Engineer: The target is a SnoaL-like polyketide cyclase from Actinomycetes: MTLVVDPETFSREWFAAWNAHDIEAVLAADALTRNPDLRFEPVGTYVGARALVLNYRNHKGGLVNEVLIFDGDHIVEGHGTYL

The starting design is a 94-residue minibinder: SESEIEEIVEEANEVLREIVEKAAKNGITIEPLRRYEARHENGNLIIGATVRITKGGRTRIFSMTIVVPDGASPEEIRDKLEDPRDRLEMVAAQ

How does it sit?

Analyst: Every structure and outcome here is computed, not measured. The binder's fourth strand pairs backbone to backbone with target Val76 through Tyr82. Its second helix lies across target Trp18, Ala31 and Tyr82, with charged side chains reaching target Arg34, Lys60 and Glu66.

Engineer: The first round swaps binder Arg85 to His. What happens?

Analyst: Arg85 rests against target Arg34, another positive charge. The swap is predicted to be neutral and is dropped. Histidine hardly reaches Arg34, so lost packing may offset reduced repulsion.

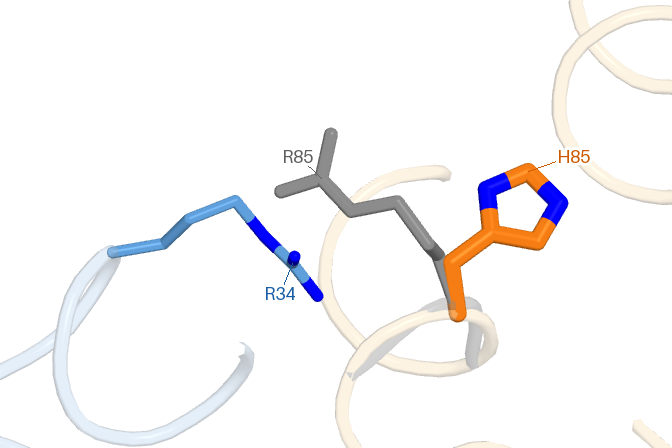
Arg85 to His near target Arg34, with the old side chain gray, the new orange and target residues blue. In every panel, a dashed line is a polar contact in that particular model; the text follows the consensus of the predictions, so the two can differ.

Engineer: What about Met90 to Leu with Ala93 to Ser?

Analyst: Met90 contacts target Trp18, Ala28, Ala31 and Leu32, while Ala93 grazes Ala28. The pair outperforms in silico and becomes the baseline. Leucine meets target Trp18 and Phe40, and serine hydrogen-bonds to Ala28's backbone. Either could be responsible.

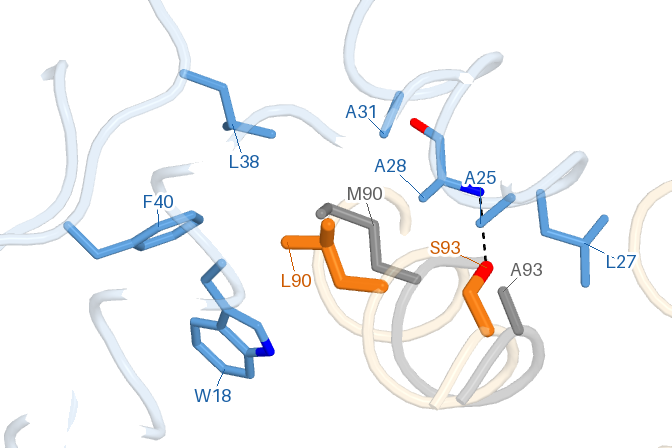
Met90 to Leu and Ala93 to Ser near target Trp18, Ala28 and Phe40.

Engineer: And Glu89 to Trp?

Analyst: Glu89 touches target Leu27 and Ala31 and, despite nearby Asp30, forms a salt bridge with Arg34. The swap is predicted to impair binding. Tryptophan keeps the packing but loses the bridge, the likely cost.

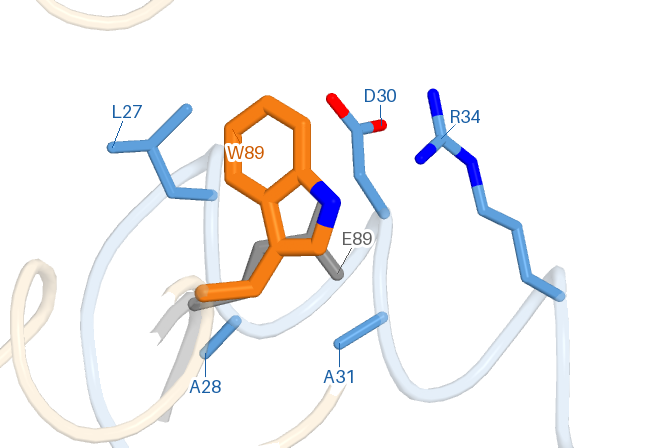
Glu89 to Trp near target Leu27, Ala31 and Arg34.

Engineer: How does Arg87 to Asn fare?

Analyst: Arg87 lies against target Trp18 and Tyr82, pairs with Glu66 and bonds to Gly78's backbone. The prediction is neutral, so arginine stays. Asparagine hydrogen-bonds to target Tyr82, perhaps compensating for the lost contacts.

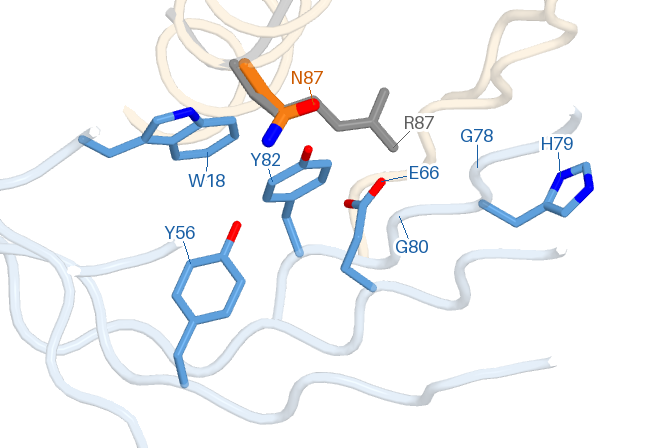
Arg87 to Asn near target Trp18, Glu66 and Tyr82.

Engineer: Glu82 to Ser?

Analyst: Glu82 forms a salt bridge with target Lys60. The swap is predicted to be beneficial and is kept. Serine hydrogen-bonds to that lysine instead, possibly easing charge crowding beside binder Asp79 and Asp83.

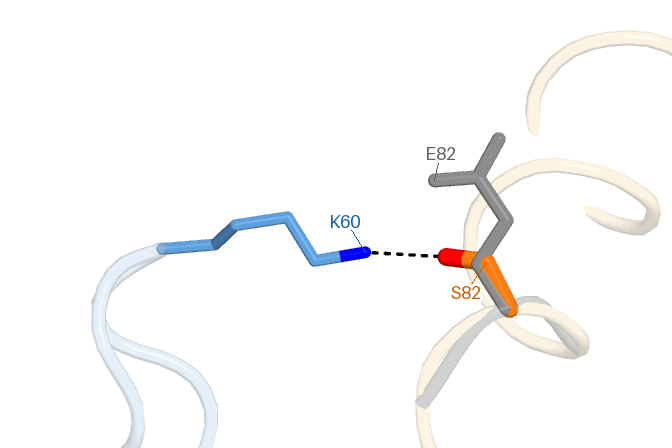
Glu82 to Ser beside target Lys60.

Engineer: What does Pro84 to Ala do?

Analyst: Pro84 sits against target Tyr82. Alanine is predicted to improve binding and joins the baseline. It touches the same ring, while binder Ser82 loses its hydrogen bond. Contacts don't explain the gain, but removing proline may steady the helix.

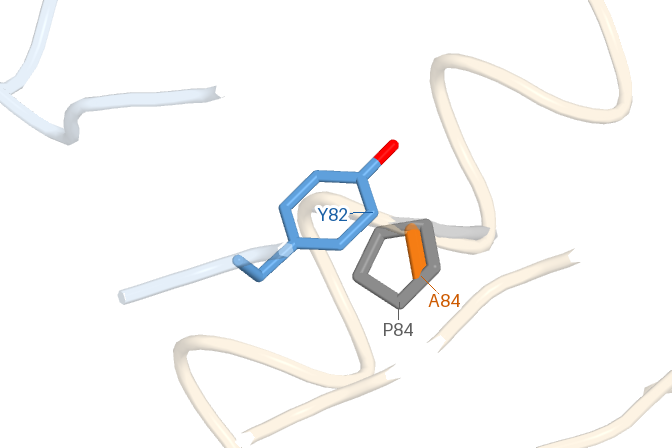
Pro84 to Ala beside target Tyr82.

Engineer: And Asp86 to Glu?

Analyst: Asp86 contacts target Ala31 and Leu38, bonds to Asn35 and pairs with Arg34. Glutamate underperforms in silico. It keeps the other partners but loses the Arg34 bridge, suggesting that length matters as well as charge.

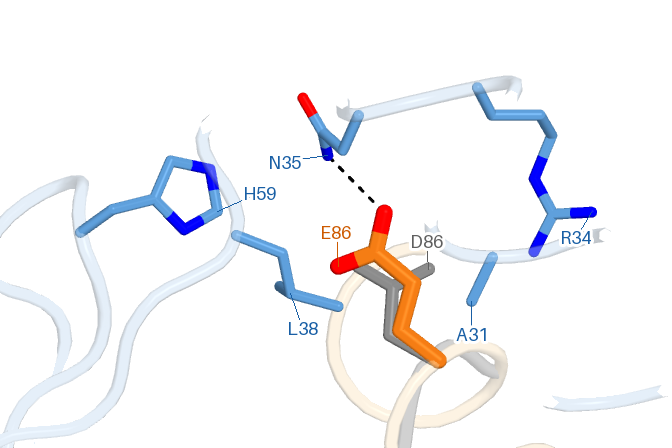
Asp86 to Glu near target Arg34, Asn35 and Leu38.

Engineer: In the binder's strand, what about Arg58 to Pro with Ile66 to Lys?

Analyst: Arg58 hydrogen-bonds to target His74, and Ile66 leans on target Tyr82. Together the swaps are predicted to be strongly deleterious. Proline has no stable contact, lysine only brushes Tyr82, and binder Val67 loses its backbone pairing. Either swap might disturb the strand.

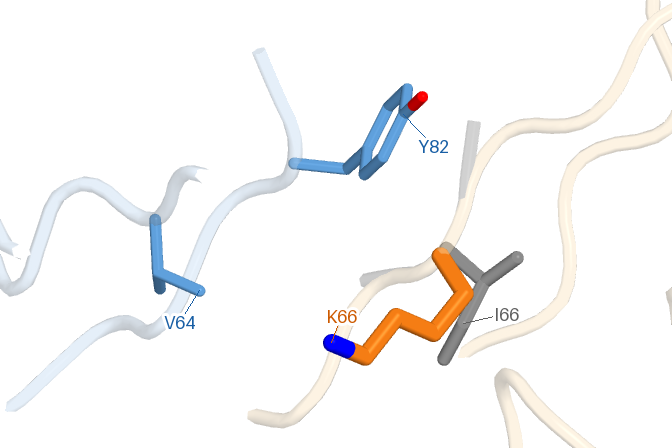
Ile66 to Lys near target Val64 and Tyr82.

Engineer: How does Glu89 to Trp do on the present baseline?

Analyst: Here Glu89 bonds to target Ala31's backbone as well as bridging to Arg34. The swap underperforms by a wide margin in silico. Tryptophan spreads over target Val26, Leu27, Asp30 and Ala31, apparently a poor trade for those polar links. Binder Ser93 also loses its hydrogen bond.

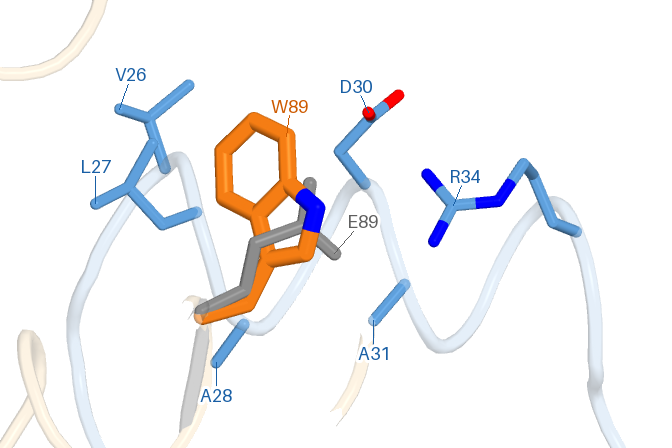
Glu89 to Trp near target Val26, Leu27, Asp30 and Arg34.

Engineer: Asn26 to Val with Ser93 to Thr?

Analyst: Asn26, in the binder's first helix, touches target Val26, and Ser93 bonds to target Ala28's backbone. The pair is predicted to impair binding greatly. Valine keeps its contact, while threonine trades the bond for packing against target Ala25 and Leu27. That trade may hurt, though neither swap is isolated.

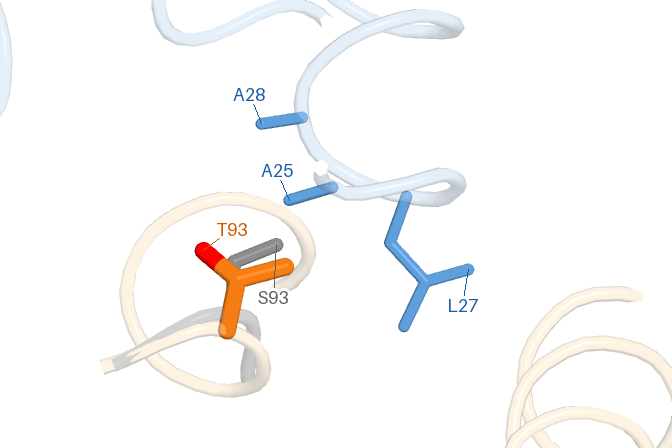
Ser93 to Thr near target Ala25, Leu27 and Ala28.

Engineer: What about Glu89 to Val?

Analyst: Glu89 holds target Arg34 and Ala31 and touches Leu27. Valine is predicted to be highly deleterious. It retains only Leu27, probably because it is too short and nonpolar to serve the others.

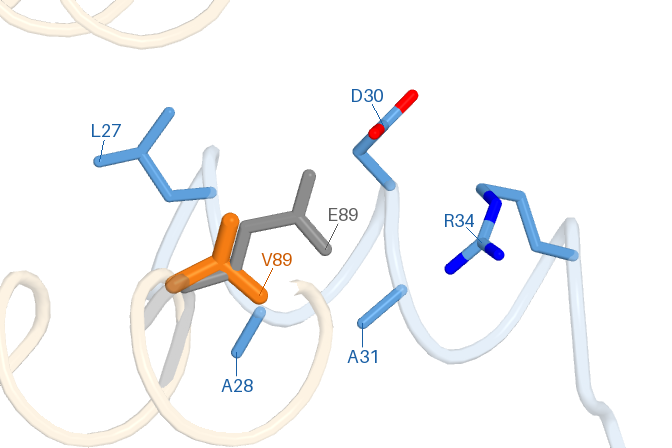
Glu89 to Val near target Leu27, Ala31 and Arg34.

Engineer: And Asp83 to Met with Glu89 to Phe?

Analyst: Asp83 bonds to target Asn58, pairs with Lys60 and touches Tyr82, while Glu89 pairs with target Arg34. This round underperforms heavily in silico. Methionine meets target Asn58, Gly62 and Tyr82, and phenylalanine lies along the Arg34 helix. Both salt bridges vanish, and either loss could matter.

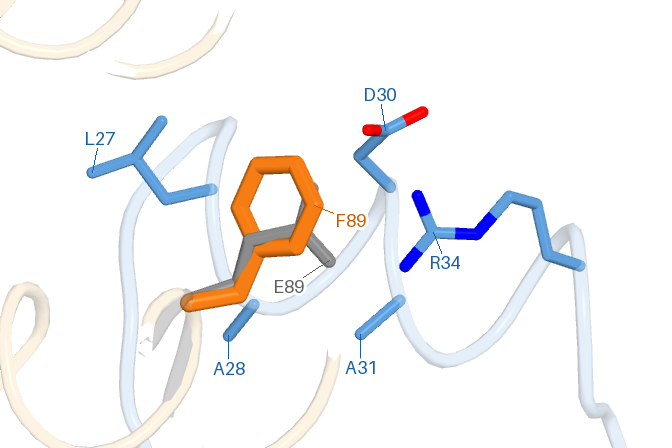
Glu89 to Phe near target Leu27, Asp30 and Arg34.

Engineer: Asp83 to Tyr, alone?

Analyst: Asp83's polar partners are target Asn58 and Lys60. The swap is predicted to impair binding severely. Tyrosine rests against target Lys60 and Tyr82 but makes neither polar link, suggesting that bulk cannot replace the acid.

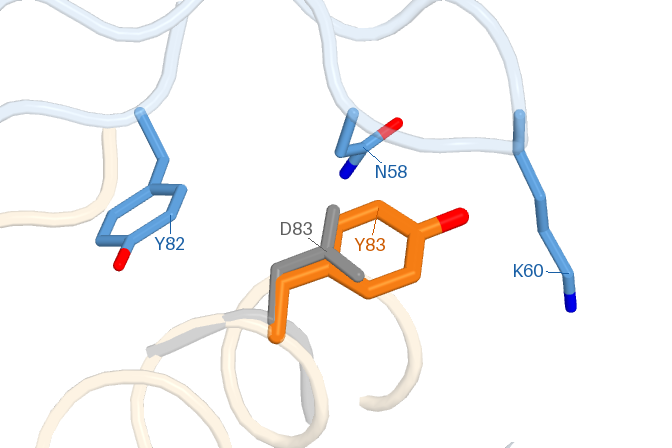
Asp83 to Tyr near target Asn58, Lys60 and Tyr82.

Engineer: How about Glu89 to Ile?

Analyst: Glu89 combines packing against target Leu27 and Ala31 with the Arg34 bridge. Isoleucine falls far below the baseline in silico. The packing survives, which points to the missing polar contacts.

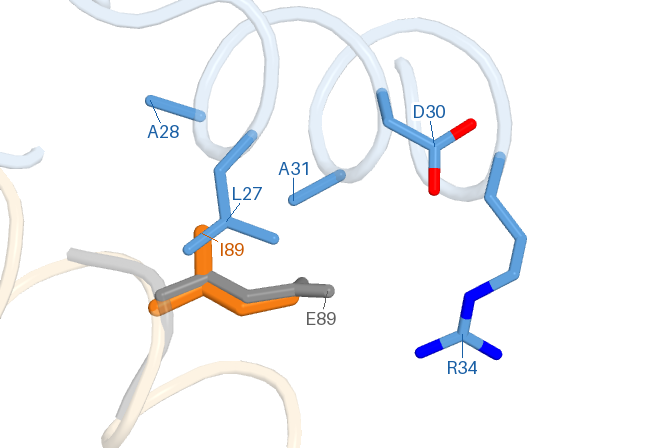
Glu89 to Ile near target Leu27, Ala31 and Arg34.

Engineer: Arg60 to Glu with Val91 to Phe?

Analyst: Arg60 covers target Ile75 and Val76, while Val91 scarcely reaches target Trp14 and Trp18. The pair is predicted to be strongly deleterious. Glutamate loses Ile75, and phenylalanine meets both tryptophans and target Glu66, while binder Arg87 leaves Trp18. Lost strand packing or crowding could explain it.

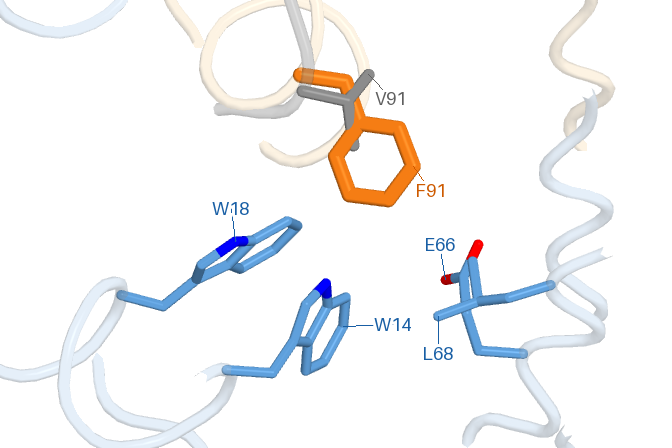
Val91 to Phe near target Trp14, Trp18 and Glu66.

Engineer: What of Asp83 to Gln with Leu90 to Phe?

Analyst: Asp83 links target Asn58 and Lys60, and Leu90 sits against target Trp18 and Phe40. The round underperforms sharply in silico. Glutamine keeps the Asn58 bond without the salt bridge, and phenylalanine leaves Phe40 for target Ala17 and Ile23. Both changes may contribute.

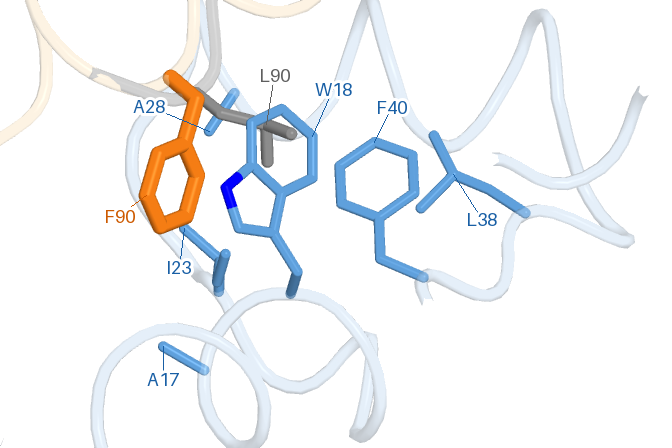
Leu90 to Phe near target Ala17, Trp18, Ile23 and Phe40.

Engineer: Glu89 to Tyr?

Analyst: Glu89 engages target Arg34 and Ala31's backbone. A large loss in binding is predicted. Tyrosine covers target Leu27, Asp30, Ala31 and Arg34, but lacks the charge this position seems to need.

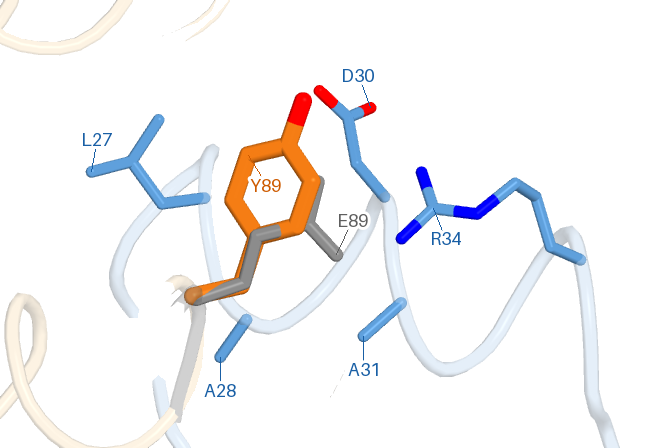
Glu89 to Tyr near target Leu27, Asp30, Ala31 and Arg34.

Engineer: And Arg87 to Ala?

Analyst: Arg87 reaches target Trp18, Glu66 and Gly78. Alanine is predicted to be deleterious, and it touches only target Tyr82. Since asparagine is tolerated on an earlier baseline, some polar contact may matter more than the salt bridge itself.

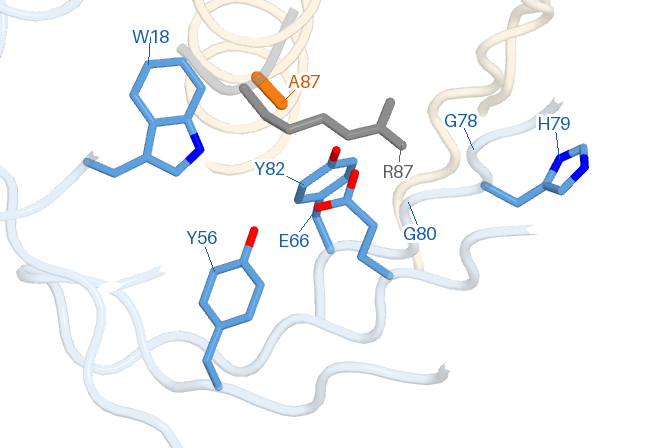
Arg87 to Ala near target Trp18, Glu66 and Tyr82.

Engineer: Which design comes out best?

Analyst: The one carrying Glu82 to Ser, Pro84 to Ala, Met90 to Leu and Ala93 to Ser. It far outperforms the start in silico, with a confidently predicted interface: SESEIEEIVEEANEVLREIVEKAAKNGITIEPLRRYEARHENGNLIIGATVRITKGGRTRIFSMTIVVPDGASPEEIRDKLSDARDRLELVASQ

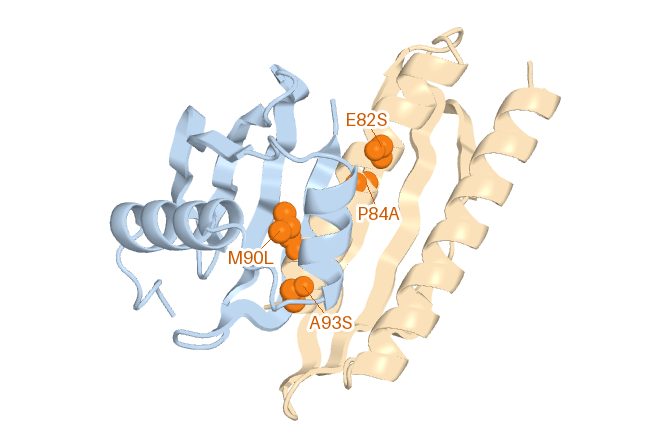
The final complex, with the target pale blue, the binder pale orange and changed side chains as orange spheres.

Engineer: What does this target want from a binder?

Analyst: The predictions favor a strand whose Ile61, Ser63, Thr65 and Val67 pair with the target's backbone, beside a helix with precisely placed acids: Asp83 for target Lys60, and Asp86 and Glu89 for target Arg34. They also favor serine at binder position 82, alanine at 84, a hydrogen-bonding side chain at 87, and Leu90 against target Trp18 and Phe40 in combination with Ser93.

They disfavor replacing Asp83 or Glu89 with hydrophobic or aromatic residues, and lengthening Asp86. Proline or new charges in the strand, and phenylalanine at 90 or 91, also look risky, though that evidence comes only from paired swaps.